Designing a minibinder against a cyclic nucleotide-binding domain

A tryptophan in a surface loop is the landmark of this site on a cyclic nucleotide-binding domain-containing protein from Nocardioidaceae. The binder is a helical miniprotein of 66 residues. Every structure and every judgment of binding here is computed, not measured.

Target sequence, possibly one domain of the protein: MRRDRFAPDPETIARLKELSGLNDNDVQKVAELGRLVHLPDSWSLILETTPADAAYYILEGEVSVRRGGEEVATLGPGTFIGEAAIMNHSIRSAAVVTKTEVTALNFTPESGRELVAAVPSIGEAIAEADAERTADNAGE

Starting binder: QPFSEDEREAMRKNLERYKKELEAEKGVEDVSWEEVFDYMIRKLYGYIFSENRLELMREVAEELAQ

In silico complex, binder last:
């Protein structure tokens, strides 16, 4: 590892591997590119109708996806949220608010692009999730 | 783009939460919202604050200050 003081936490590595099914090398890359965050309940991760500027991979906890004040989905461990910041740089028309305390890996547009370049299977998973959510919003 | 009431309510809850936390840490009763903002940014430093989140924080703090 090239970082001097930032080695990924073994617990984070283990949990990420459990949730993602990635091999050890790829799990290490994901954990190194992400930043571990601990967020309280009722925290707004993604603001509705704002430019996408962050993405998260949920390790623990639940989030509420909301449009126009209505909960349209609940997402839990093993899911990406805010993937538009990584893939399309497009605005999403949904807010995301934590329902519980949440532990997640946080990515900027820059670190997210590095992630997709380093671990293409993650990019495929992100694109699949984005397509599913876009199709659901378009009225199936 | 106006922020939704859900977003305002969530931010209000969090601003009040961190205000109380900071007051307890400093042993004082009435820290400014500016101090609370600085505290939140430092407390959640592994979390990237966007311009839109900072704007929401300011709007809600103004409501609370009345």

In the starting model, binder M40, L44, Y47 and F49 gather around that tryptophan, target W43, while the binder's first helix runs past target D41, S42, L47 and R66. Substitutions always refer to the binder. Each variant is built on and compared with the working design, the best one so far.

1. Can I order L44P without worrying about losing binding? Prediction: No, binding likely drops, and the substitution is set aside. Binder L44 sits in a loop and rests against target W43. With proline there, the binder finds no reliable placement on the target. Proline shortens the side chain's reach and constrains the backbone, and either change could be responsible.

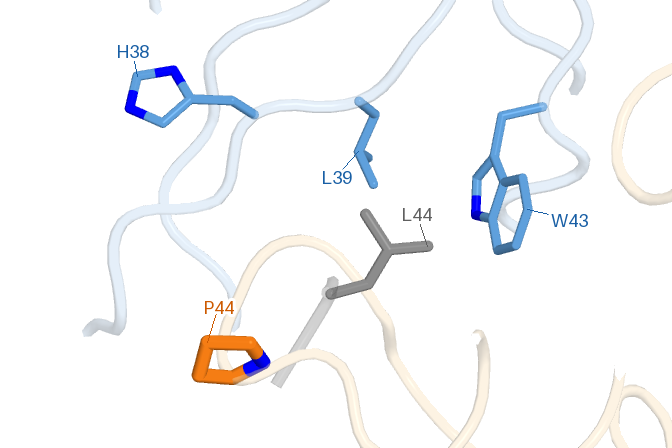
L44P laid onto the earlier design's pose near target H38, L39 and W43, with the old side chain gray, the new one orange and target residues blue. Dashes in these pictures mark polar contacts in a single prediction; a bond that most other predictions lack is treated as absent in the text.

2. If we introduced P2K, should we expect the binder to improve? Prediction: Yes, improvement is expected, and P2K enters the working design. Binder P2, near the N-terminus, makes no lasting contact, whereas K2 forms a backbone hydrogen bond to target T49. The benefit may therefore come from freeing the main chain of proline's ring, more than from adding a charge.

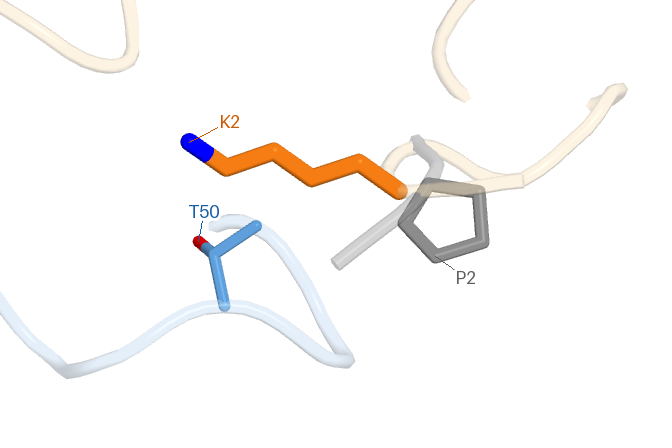
P2K near target T50, with the old binder laid onto the new pose.

3. I'm tempted to drop Y47F from the panel. Would that mean missing a better binder? Prediction: Yes, it should bind better, so it stays. Either ring at this binder loop position lies against target L39, W43 and Y56, and binder R17 and Y18 now also touch target P40. Tyrosine's hydrogen bonds in the starting model are already absent before this change, so a largely nonpolar patch plausibly prefers the ring without its hydroxyl.

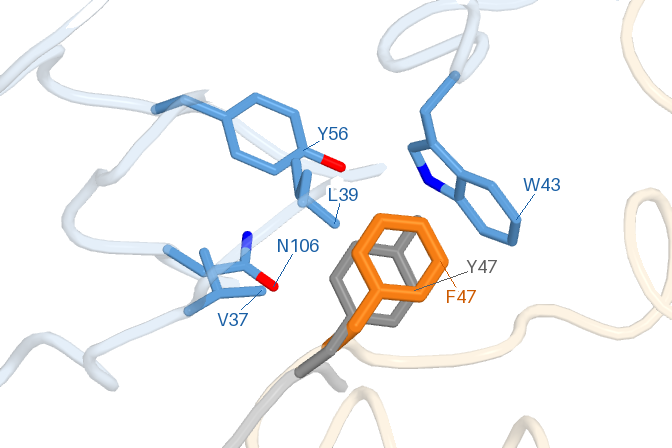
Y47F among target V37, L39, W43, Y56 and N106.

4. Does the D6F+E7D variant hold on to the target more tightly? Prediction: Seemingly yes, and both substitutions are carried forward. In the first helix, binder D6 forms a salt bridge with target R66, while F6 lies across R66, A95 and V97. Binder D7 keeps the glutamate's contact with target L47 and its hydrogen bond to the E48 backbone, and also touches E48 despite their like charges. Binder K2 and F3 gain contact with target T50, and binder S4 hydrogen-bonds to E48. Covering nonpolar surface may outweigh an exposed salt bridge, but neither substitution is tested alone.

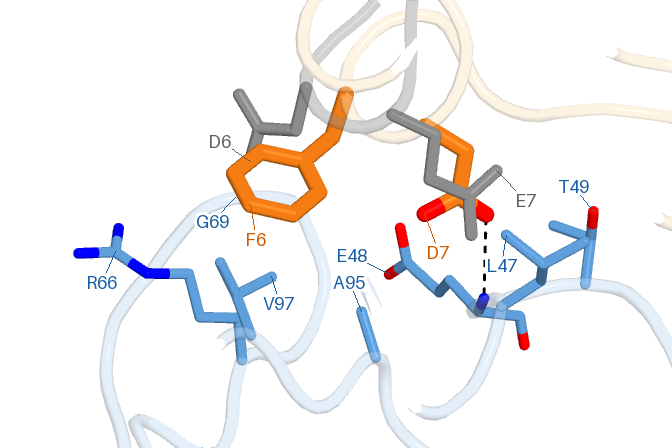
D6F+E7D beside target L47, E48, R66, A95 and V97.

5. Is L56R safe to order, as far as binding goes? Prediction: No, binding likely falls sharply, so the leucine stays. Binder L56, in the third helix, meets target L47, and arginine makes no stable contact in its place. Binder F3 also loses L47, and binder K2 leaves target T49 and T50. A charged group probably disrupts a nonpolar cluster that holds the N-terminus down, and new contacts from binder M11 and K13 do not compensate.

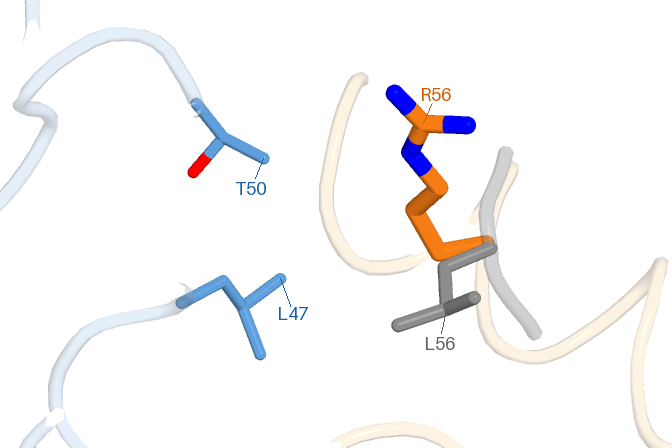
L56R near target L47 and T50.

6. If we introduced G46N, should we expect a better binder? Prediction: No, expect no meaningful change, and the working design keeps glycine. The backbone hydrogen bond from binder loop residue G46 to target N106 disappears, and asparagine supplies no replacement. Binder F47 also slips off target L39, while binder K13 gains a salt bridge with target D41 and a hydrogen bond to S42. These shifts may roughly cancel.

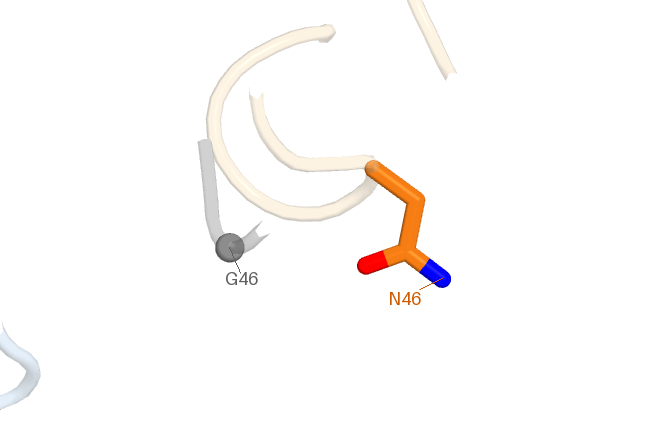
G46N, with the old binder laid onto the new pose and no target residue close enough to draw.

7. Would leaving D7R+L44V off the panel mean missing a better binder? Prediction: No, binding should decline steeply, and the pair is dropped. Binder D7 sits against target L47 and E48, and binder L44 against target W43, but the variant has no dependable bound arrangement. Arginine beside the acidic E48 looks attractive on paper, though it is much bulkier than aspartate. Valine, like proline earlier, has less reach than leucine. The damage cannot be assigned to either one.

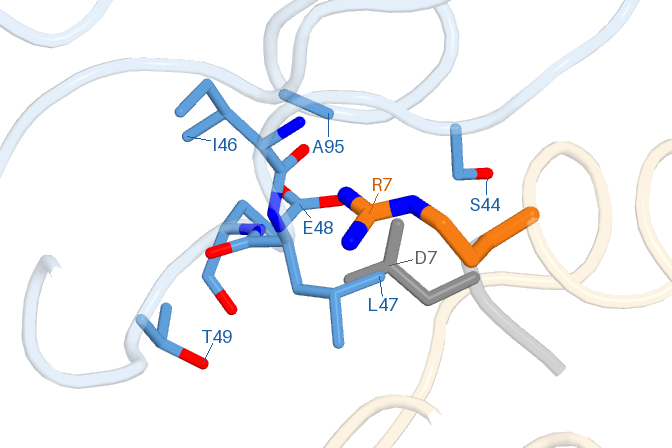
D7R near target S44, I46, L47, E48 and T49.

8. Does the F49N variant grip the target more tightly? Prediction: Seemingly not; its grip loosens greatly, and F49 is retained. This binder loop residue presses its ring against target W43, a contact that asparagine does not maintain. Nearby, binder G46 and I48 both lose target N106. A large nonpolar side chain here probably covers the tryptophan and steadies the surrounding loop.

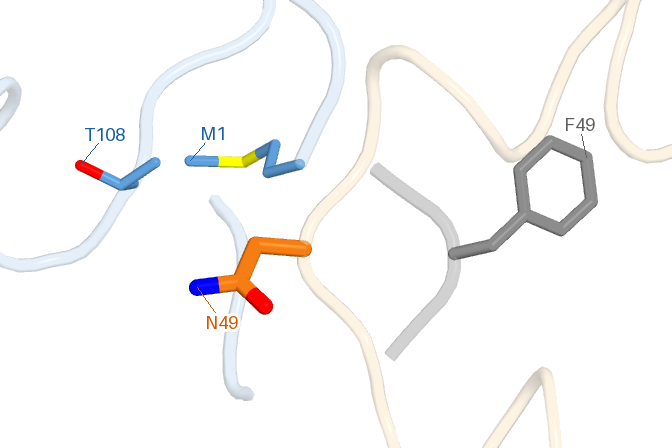
F49N with target M1 and T108, the old binder laid onto the new pose.

9. Can I order F47I without putting binding at risk? Prediction: No, binding likely weakens, so phenylalanine remains. Binder F47 spans target L39, W43 and Y56, whereas isoleucine touches V37 and L39 and misses both aromatic residues. A new salt bridge between binder R53 and target D53 does not make up the difference. Taken with Y47F, this suggests that the patch wants a flat ring as well as hydrophobicity.

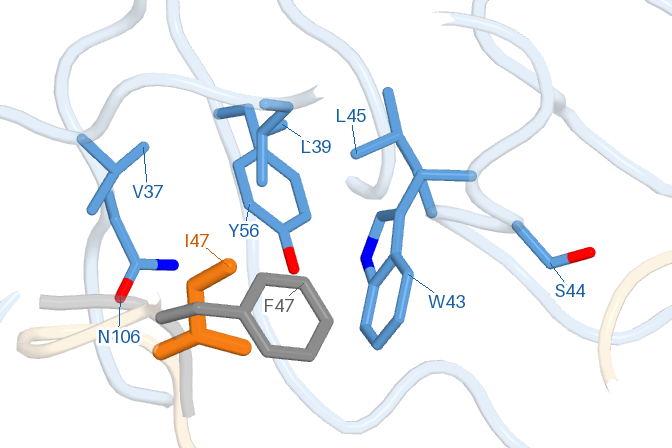
F47I among target V37, L39, W43 and Y56.

10. Should we expect F3Y+L44Q to improve the binder? Prediction: No, expect a decline; neither substitution is kept. Binder Y3 touches target L47 and T50 just as phenylalanine does, and binder Q44 still reaches target W43 while adding P40. However, binder R17 loses P40, and binder G46 loses its hydrogen bond to target N106. Both substitutions bring polar groups into nonpolar contacts, which may be costly, though their effects cannot be separated.

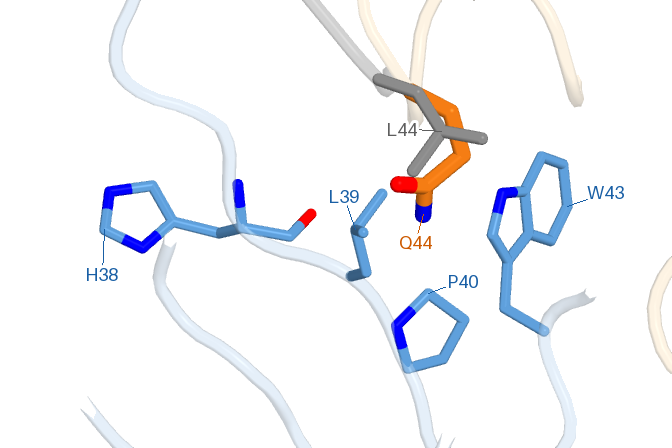
L44Q beside target H38, L39, P40 and W43.

11. I'm tempted to skip A10L. Would I be passing over a better binder? Prediction: Yes, it should bind better, and it joins the working design. Binder A10, in the first helix, only grazes target S44. Leucine extends to target S42, S44 and V97, the last of which binder F6 also touches. The larger side chain appears to fill spare room and enlarge an existing nonpolar contact.

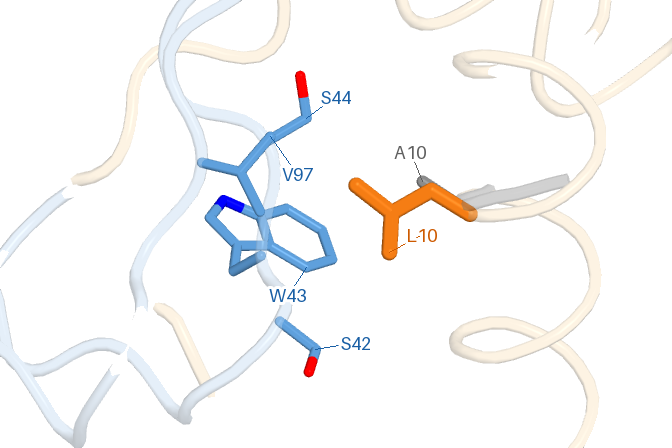
A10L near target S42, W43, S44 and V97.

12. Does the E51P variant hold the target more firmly? Prediction: Seemingly not; its grip stays similar, and it is not adopted. Neither residue at this position engages the target, and the only contact lost is between binder D7 and target E48. Position 51 lies at the start of the binder's third helix, where proline is often tolerated.

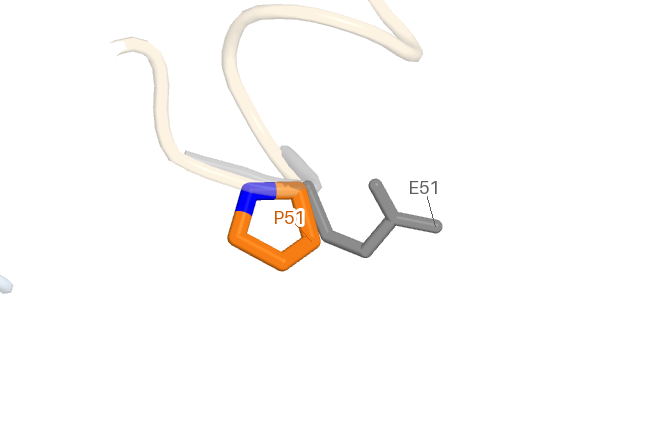
E51P, with no target residue close enough to draw.

13. Can I order Y45G without worrying about binding? Prediction: Yes, binding should hold steady, though without a gain the working design keeps tyrosine. Binder loop residue Y45 merely brushes target R5, F6, L36 and V37, so glycine gives up little directly. Binder F47 does shift from target L39 and W43 toward R35, and binder Y18 trades W43 for P40. The contacts do not explain why this rearrangement costs so little.

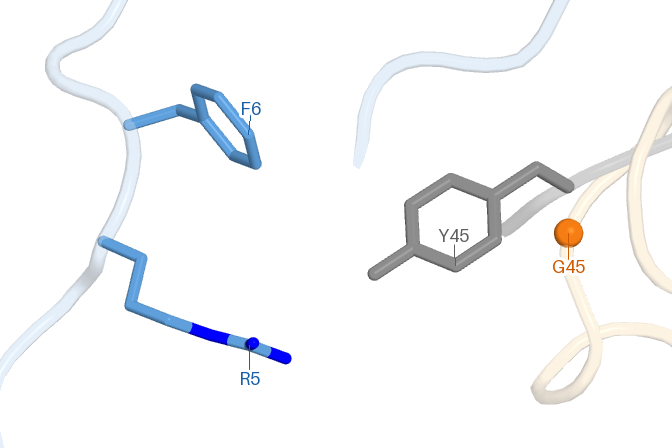
Y45G near target R5 and F6.

14. If we introduced R8A+Y18F, would the binder improve? Prediction: No, expect about the same binding, so neither is carried forward. Both positions lie in the binder's first helix. Position 8 stays clear of the target as arginine or alanine, and position 18 touches target W43 with either ring. The tyrosine hydroxyl seems to contribute little here.

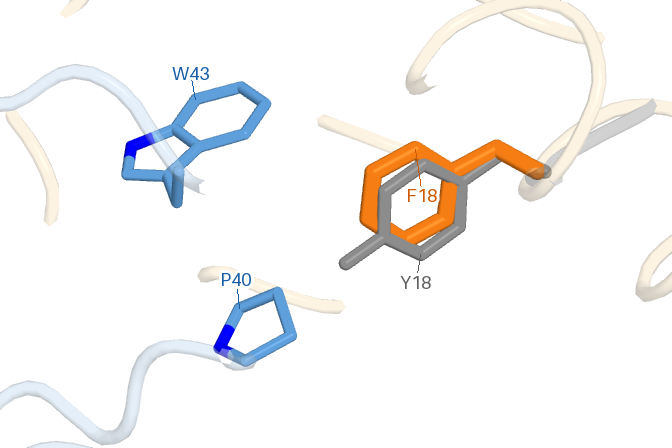
Y18F beside target P40 and W43.

15. Would dropping S50Q+R53K from the panel cost us a better binder? Prediction: No, binding should decline, and the pair is discarded. Binder loop residue S50 hydrogen-bonds to target D53, which glutamine only skims. Binder R53, in the third helix, hydrogen-bonds to the backbone of target S44 and L45. Lysine touches S44, L45 and L47 but keeps only the bond to L45. Serine's short reach and arginine's branched set of donors may suit this spot, although either substitution could account for the decline.

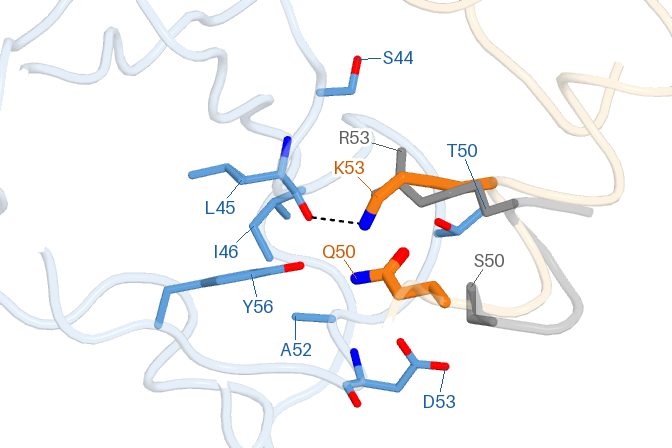
S50Q+R53K near target S44, L45, T50, D53 and Y56.

16. Does the R17S+F49V variant cling to the target more tightly? Prediction: Seemingly not; its grip is far looser, and both are rejected. From the first helix, binder R17 touches target P40 and holds D41 through a salt bridge and a hydrogen bond to its backbone. Serine keeps none of this. Binder V49 loses target W43, as do binder Y18 and F47. Since F49N alone is very damaging, losing that ring could explain much of the result, leaving the share of R17S uncertain.

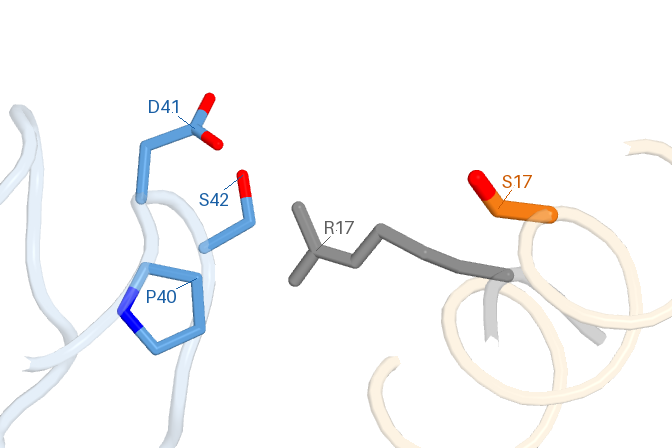
R17S near target P40, D41 and S42.

17. Can I order E9R and expect to keep binding? Prediction: Yes, binding should be about unchanged, and the working design stays as it is. Neither glutamate nor arginine at this position in the first helix makes a persistent target contact, and the only addition is binder K13 touching target S42. The charge reversal probably matters little because the side chain stays out of the interface.

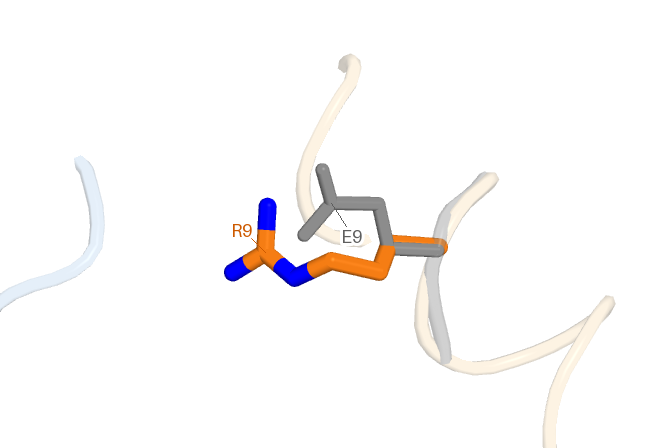
E9R, with no target residue near enough to be shown.

The best design overall carries P2K+D6F+E7D+A10L+Y47F and is predicted to bind far better than the starting binder, with a confidently modelled interface.

Final binder: QKFSEFDRELMRKNLERYKKELEAEKGVEDVSWEEVFDYMIRKLYGFIFSENRLELMREVAEELAQ

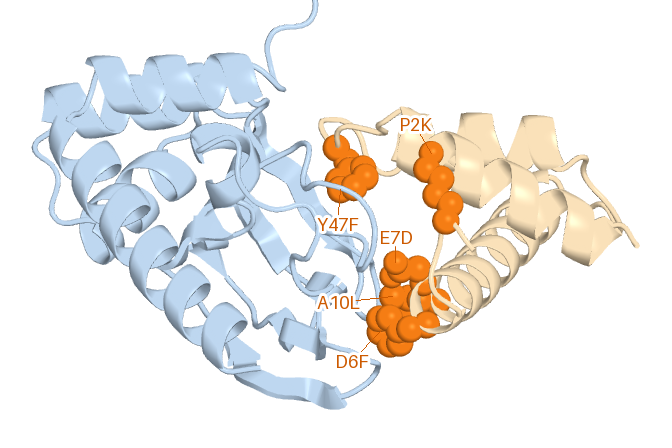
The whole final complex, with the target pale blue, the binder pale orange and side chains that differ from the start as orange spheres.

The predictions favor a binder that surrounds target W43 with large nonpolar side chains. Phenylalanine does best at binder position 47, where it also meets target L39 and Y56, and at 49. Leucine is favored at 44, since every variant replacing it fares worse, although only proline is tested alone. Beyond the tryptophan, the models favor binder L56 against target L47, binder L10 reaching target V97 alongside the F6+D7 pair, and lysine over proline at position 2.

Among polar contacts, the predictions support keeping binder R17 at target D41, binder S50 at target D53, and binder R53 at the backbone of target S44 and L45, though this evidence comes from paired substitutions. Binder positions 8, 9, 45, 46 and 51 appear to tolerate the changes tried. The changes to avoid are proline at binder position 44, charge at 56, and loss of the aromatic ring at 47 or 49.